# Fitting a minibinder to the surface of CheY

This site asks a binder to cover exposed leucine, valine and tyrosine side chains while accommodating the glutamates, lysines and arginine around them. It belongs to the chemotaxis protein CheY of Treponema pallidum. All the structures here are computed, so every effect on binding is a prediction rather than a measurement.

The target sequence: MISKQDFPTINDRVPAGQKPNGAPYRVLVVDDSMFVSKQIGQILTSEGYEVADTAVDGVDGVEKYKAMSPGVDLVTMDITMPKMDGITALEKILEFDKNAKVVIISALGKEELVKKALLLGAKNYIVKPLDRKKVLERIASVLK

The starting 64-residue minibinder: QLFDEFSSLDFDLRELLFDAIIFYRDNGGDDEKLREFFDEFVKKNNVSLSADELMELFFKFIEQ

The binder's first helix lies across the target's Glu111 to Leu119 helix and the strand carrying Tyr125, while its third helix reaches target Lys115. Below, residues numbered above 100 belong to CheY and all others to the binder. The starting design is the current lead until a trial improves on it.

## Trial 1: Arg14 to Asn, Phe18 to Asn, Arg25 to Leu

Arg14 forms a salt bridge with Glu111, Phe18 lies against Glu111, Val114, Leu118 and Tyr125, and Arg25 hydrogen-bonds to the backbone of Leu118 and Ala122. The binder bearing these substitutions is predicted to engage CheY far less tightly than the current lead. No reliable bound arrangement emerges. I suspect polar Asn18 suits the hydrophobic patch poorly, but the three effects cannot be separated.

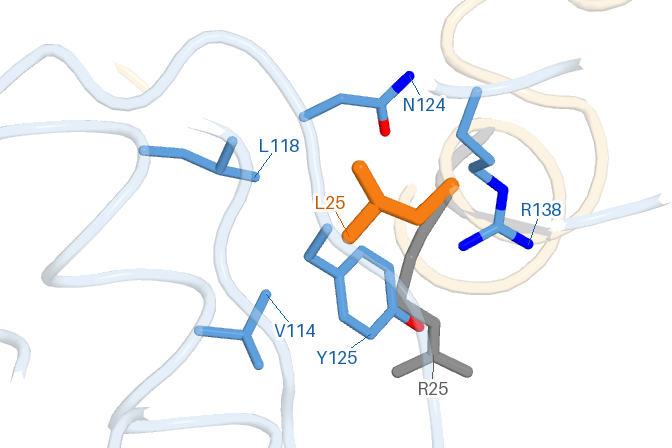
Arg25 to Leu, with the old binder overlaid on the new pose, the old side chain gray, the new one orange, and target residues including Leu118 and Tyr125 blue. These views use one predicted model apiece and draw its polar contacts as dashes; only those that persist from model to model count as bonds in the text.

## Trial 2: Arg14 to Asn, Phe18 to Leu, Phe61 to Glu

Arg14 pairs with Glu111, Phe18 covers the hydrophobic patch, and Phe61 rests against Lys115, with a backbone hydrogen bond to it. As I read the prediction, this is a loss for binding. Leu18 still covers the patch, but Asn14 touches Glu111 without a salt bridge. Glu61 pairs with Lys115 yet sits near Glu112, and binder Asp12 approaches Glu111, so repulsion between acids may contribute.

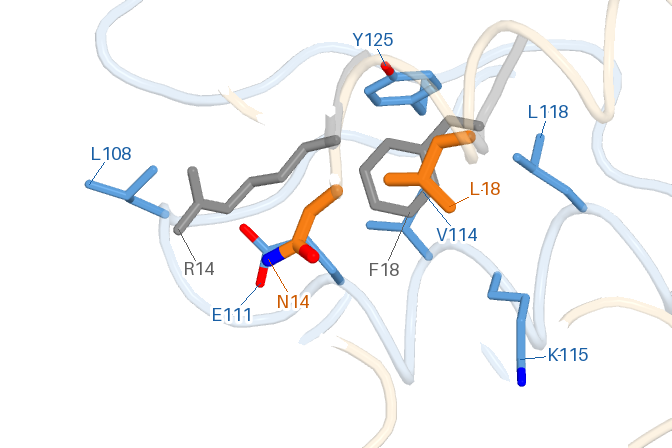
Phe18 to Leu and Arg14 to Asn beside target Glu111, Val114, Lys115, Leu118 and Tyr125.

## Trial 3: Arg14 to Tyr, Ile22 to Val

Arg14 offers Glu111 a positive charge, and Ile22 nestles against Leu118, Asn124 and Tyr125. Under these substitutions, the interface is expected to become weaker. Tyr14 meets Glu111 without pairing charges, Val22 only grazes Leu118 and Lys123, and Asp19 loses its hydrogen bond to Tyr125. Valine may be too short here, though Tyr14 could share the blame.

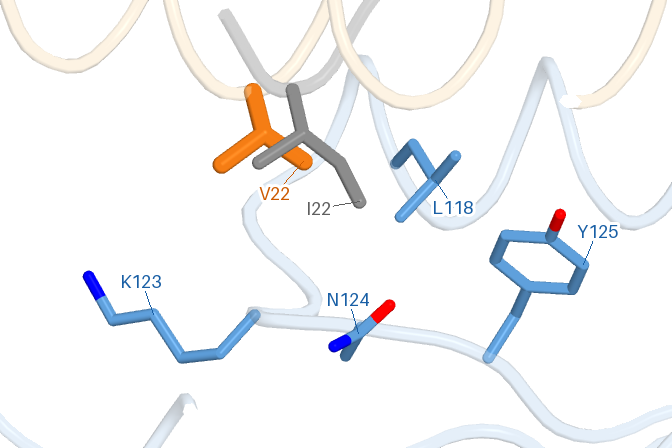
Ile22 to Val near target Leu118, Lys123, Asn124 and Tyr125.

## Trial 4: Phe18 to Leu, Arg25 to Lys

Phe18 occupies the middle of the patch, and Arg25 reaches the target backbone at its edge. In the model, these substitutions make the binder superior to the current lead, and both are carried forward. Leu18 keeps all of phenylalanine's partners and adds Lys115, while Lys25 gives up the hydrogen bonds and merely brushes Leu118 and Leu119. A branched aliphatic side chain may settle against this helix more easily than a flat ring, although neither change is tested alone.

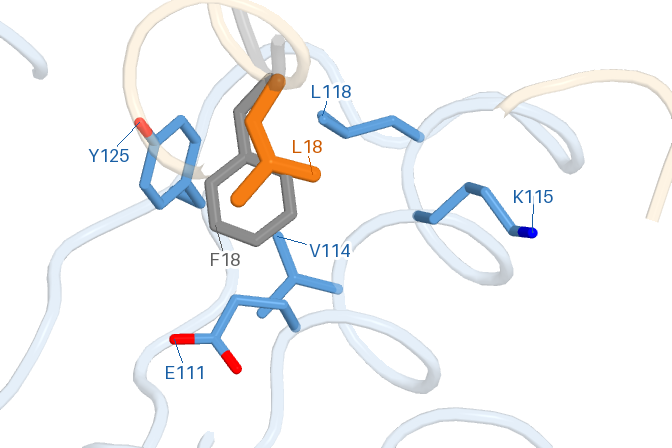
Phe18 to Leu among target Glu111, Val114, Lys115, Leu118 and Tyr125.

## Trial 5: Asp19 to Trp, Phe61 to Gln

Asp19 hydrogen-bonds to Tyr125 and pairs with Arg138, while Phe61 leans on Lys115. Where these substitutions are made, predicted affinity falls steeply. Trp19 keeps a hydrogen bond to Tyr125 and lies against Arg138, but cannot balance its charge. Gln61 loses the backbone hydrogen bond, and the salt bridges from Arg14 to Glu111 and Glu15 to Lys134 disappear. The bulky indole plausibly unsettles this polar network.

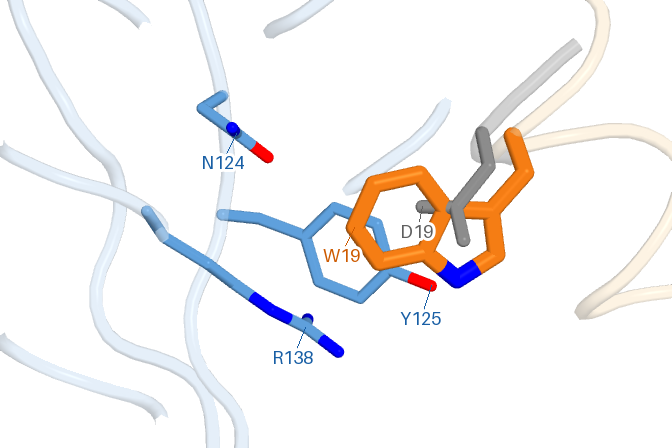
Asp19 to Trp beside target Asn124, Tyr125 and Arg138.

## Trial 6: Arg14 to Lys, Leu18 to Phe, Phe61 to Gln

Arg14 pairs with Glu111, Leu18 covers the patch, and Phe61 lies along Lys115. The binder bearing these substitutions is computed to hold CheY less tightly than the current lead. Lys14 and Phe18 retain their predecessors' partners, but Gln61 keeps only the backbone hydrogen bond. Ile21 also leaves Lys115, and Glu15 and Asp19 lose their hydrogen bonds to Tyr125. Poorer coverage of the aliphatic stem of Lys115 is one possible cause.

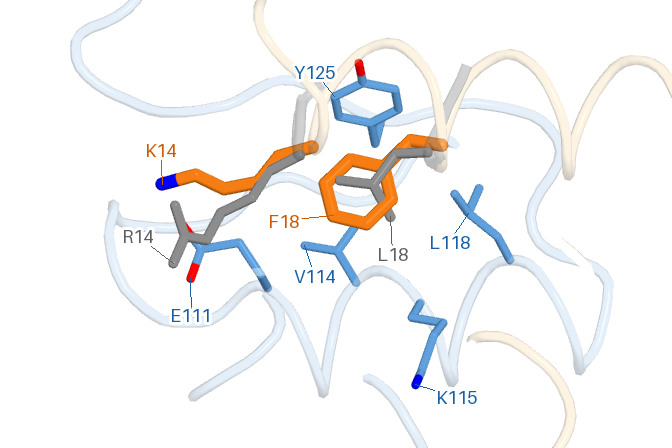
Leu18 to Phe and Arg14 to Lys facing target Glu111, Val114, Lys115, Leu118 and Tyr125.

## Trial 7: Glu32 to Lys, Phe61 to Trp

Glu32, on the second helix, has no lasting contact with CheY, whereas Phe61 meets Lys115. The way I see it, the pair is a non-event for predicted binding. Lys32 stays out of the interface, while Trp61 keeps Lys115, reaches Glu111 and hydrogen-bonds to Glu112. Those additions may be offset as Leu18 leaves Glu111 and Glu15 loses its backbone hydrogen bond to Tyr125.

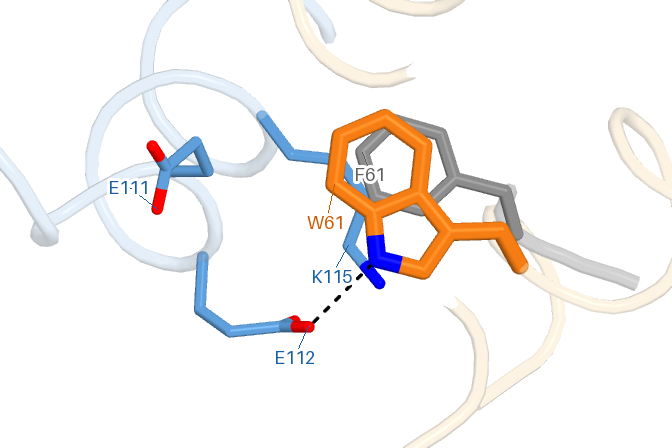
Phe61 to Trp beside target Glu111, Glu112 and Lys115.

## Trial 8: Arg14 to Lys, Lys25 to Ile

Arg14 bridges to Glu111, and Lys25 skims Leu118 and Leu119. Under these substitutions, the modelled interface becomes neither appreciably stronger nor weaker. Lys14 preserves the salt bridge and Ile25 settles against Leu119, while the Glu15 backbone bond to Tyr125 is lost. Extra hydrophobic contact at this edge seems to buy little.

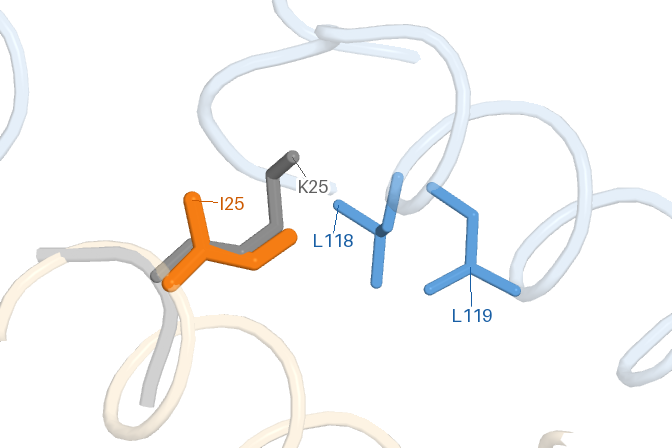
Lys25 to Ile next to target Leu118 and Leu119.

## Trial 9: Ile22 to Trp, Gln64 to Trp

Ile22 fits against Leu118, Asn124 and Tyr125, and the terminal Gln64 has only glancing contact with Lys115. In terms of predicted binding, the two tryptophans make the binder far inferior to the current lead. Its placement is too uncertain to read contacts from. Crowding at position 22 is my guess, but Trp64 cannot be excluded.

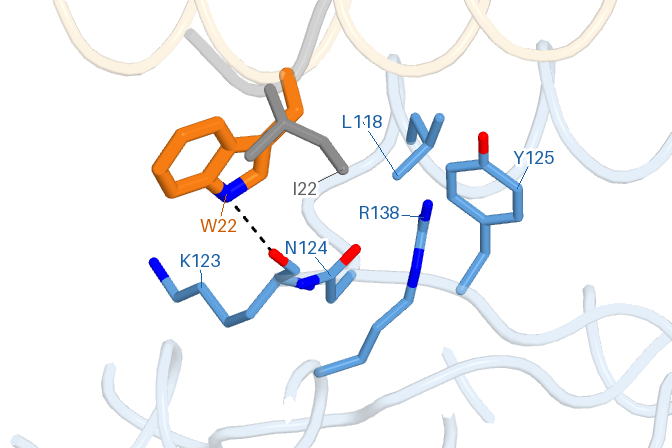
Ile22 to Trp with target Leu118, Lys123, Asn124, Tyr125 and Arg138.

## Trial 10: Asp19 to Tyr, Ile22 to Tyr, Phe61 to Tyr

Asp19 holds Tyr125 and Arg138, Ile22 spans the target's helix and strand, and Phe61 covers Lys115. Where all three become tyrosine, computed affinity drops sharply. Tyr22 and Tyr61 gain hydrogen bonds to Ser141 and Glu112, respectively, but Tyr19 simply rests on Arg138, without aspartate's salt bridge or hydrogen bond. Arg14 and Glu15 lose polar contacts too. The new bonds apparently cannot pay for the disrupted network.

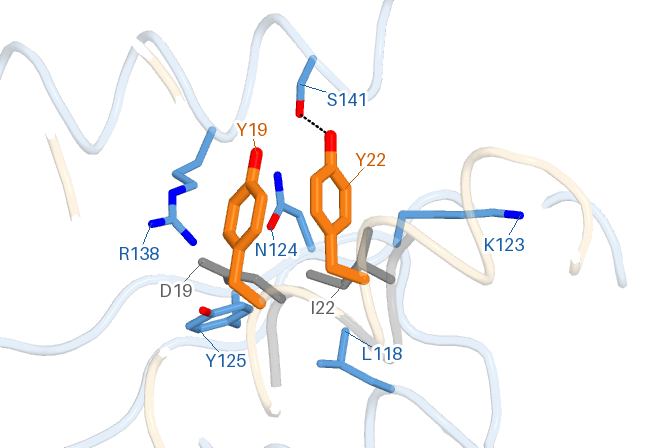
Ile22 to Tyr and Asp19 to Tyr near target Leu118, Asn124, Tyr125, Arg138 and Ser141.

## Trial 11: Glu15 to Trp, Leu18 to Trp

Glu15 pairs with Lys134 and Arg138 and has a backbone hydrogen bond to Tyr125, while Leu18 sits on the central patch. The binder bearing both tryptophans is predicted to engage CheY much less tightly than the current lead. Trp15 trades its polar bonds for contact with Tyr125, Val127 and Arg138. Trp18 stays on the patch, but neither it nor Ile21 reaches Lys115. Two indoles a turn apart may keep the helix from seating.

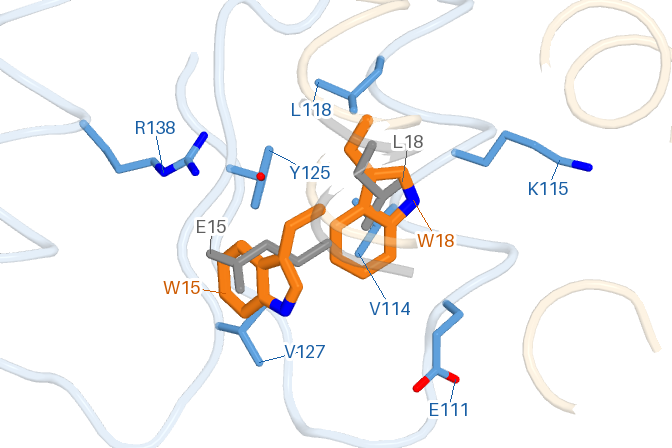
Leu18 to Trp and Glu15 to Trp against target Val114, Leu118, Tyr125, Val127 and Arg138.

## Trial 12: Phe3 to Ile, Ser50 to Thr

Both residues lie in loops, with Phe3 just grazing Glu112 and Ser50 making no persistent contact. I read this as no real change in modelled binding. Neither replacement engages CheY, which probably explains the tolerance. The Arg14 salt bridge lapses as well, suggesting that it is dispensable.

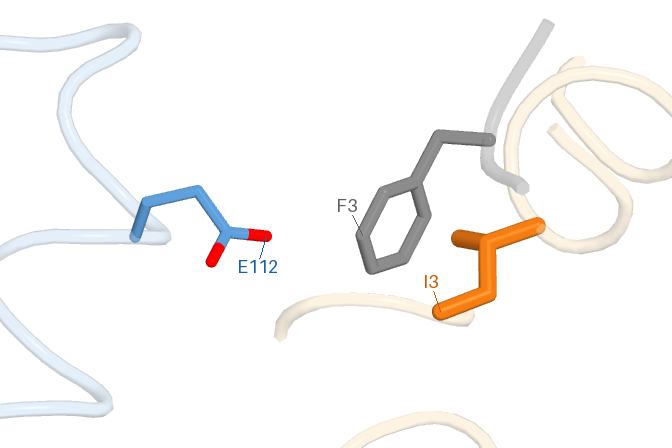
Phe3 to Ile with target Glu112.

## Trial 13: Asp26 to Asn, Glu32 to Lys, Phe61 to Trp

Asp26 and Glu32 have no stable partners on CheY, and Phe61 rests on Lys115. Under these substitutions, the interface is predicted to become slightly stronger, and all three pass into the current lead. Trp61 lies against Glu111, Glu112 and Lys115, hydrogen-bonding to Glu112 and keeping the backbone bond. Only Asn26 distinguishes this design from trial 7, yet it stays clear of the target, as does Lys32. Removing a negative charge might help indirectly, but the contacts do not explain the small gain.

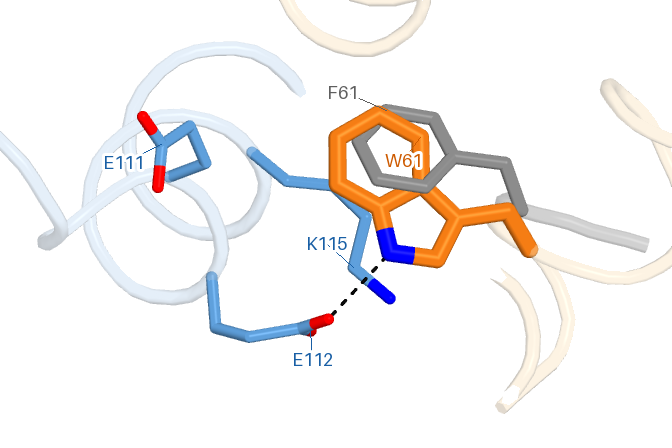
Phe61 to Trp against target Glu111, Glu112 and Lys115.

## Trial 14: Phe3 to Val, Asp4 to Glu, Ser8 to Gly

Of these residues in the binder's opening loop, only Phe3 reaches CheY, lightly touching Glu112. For expected binding, the substitutions leave the binder on par with the current lead. None of the new residues holds a contact, although Asp19 now nestles against Tyr125. These loop positions appear to contribute little.

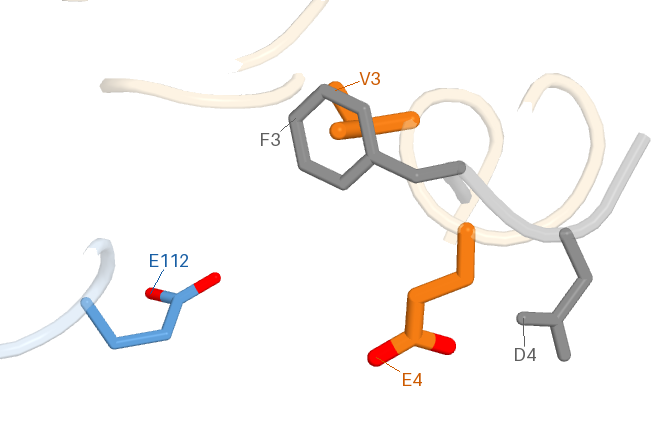
Phe3 to Val and Asp4 to Glu with target Glu112.

## Trial 15: Glu15 to Tyr

In the current lead, Glu15 forms salt bridges with Lys134 and Arg138. Where tyrosine replaces it, predicted affinity climbs slightly, and the substitution is kept. Tyr15 lies against Glu111, Tyr125 and Val127 and hydrogen-bonds to Glu111, which Trp61 no longer touches. Covering nonpolar surface while gaining that bond seems to just outweigh salt bridges that probably compete with water.

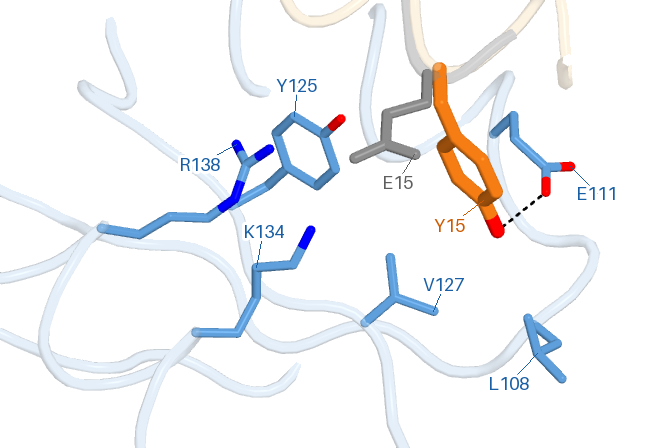
Glu15 to Tyr among target Glu111, Tyr125, Val127, Lys134 and Arg138.

## The resulting design and what CheY wants

The best design overall comes from trial 15 and is predicted to bind far better than the start, with a confidently modelled interface. It carries Glu15 to Tyr, Phe18 to Leu, Arg25 to Lys, Asp26 to Asn, Glu32 to Lys and Phe61 to Trp.

Its sequence: QLFDEFSSLDFDLRYLLLDAIIFYKNNGGDDKKLREFFDEFVKKNNVSLSADELMELFFKWIEQ

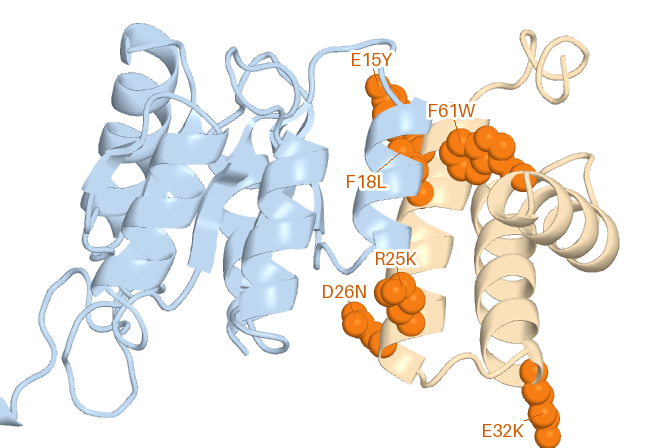
The whole final complex, with CheY pale blue, the binder pale orange and the side chains that differ from the start as orange spheres.

The predictions favor medium-sized aliphatic side chains at the centre, with binder Leu18, Ile21 and Ile22 together covering target Val114, Lys115, Leu118, Leu119 and Tyr125. They favor keeping a small acid at position 19 for Tyr125 and Arg138. At the flanks they modestly favor designs with aromatics that can donate a hydrogen bond, Tyr15 to Glu111 and Trp61 to Glu112, though tryptophan shows no benefit of its own. Arginine or lysine is the safer choice at position 14, while position 25 and the tested loop positions appear tolerant.

The designs to avoid, by these predictions, put asparagine or tryptophan at 18, large aromatics at 19 or 22, valine at 22, or glutamate or glutamine at 61. Each of these appears only alongside other substitutions, so the warning is firmer for the combinations than for any single residue.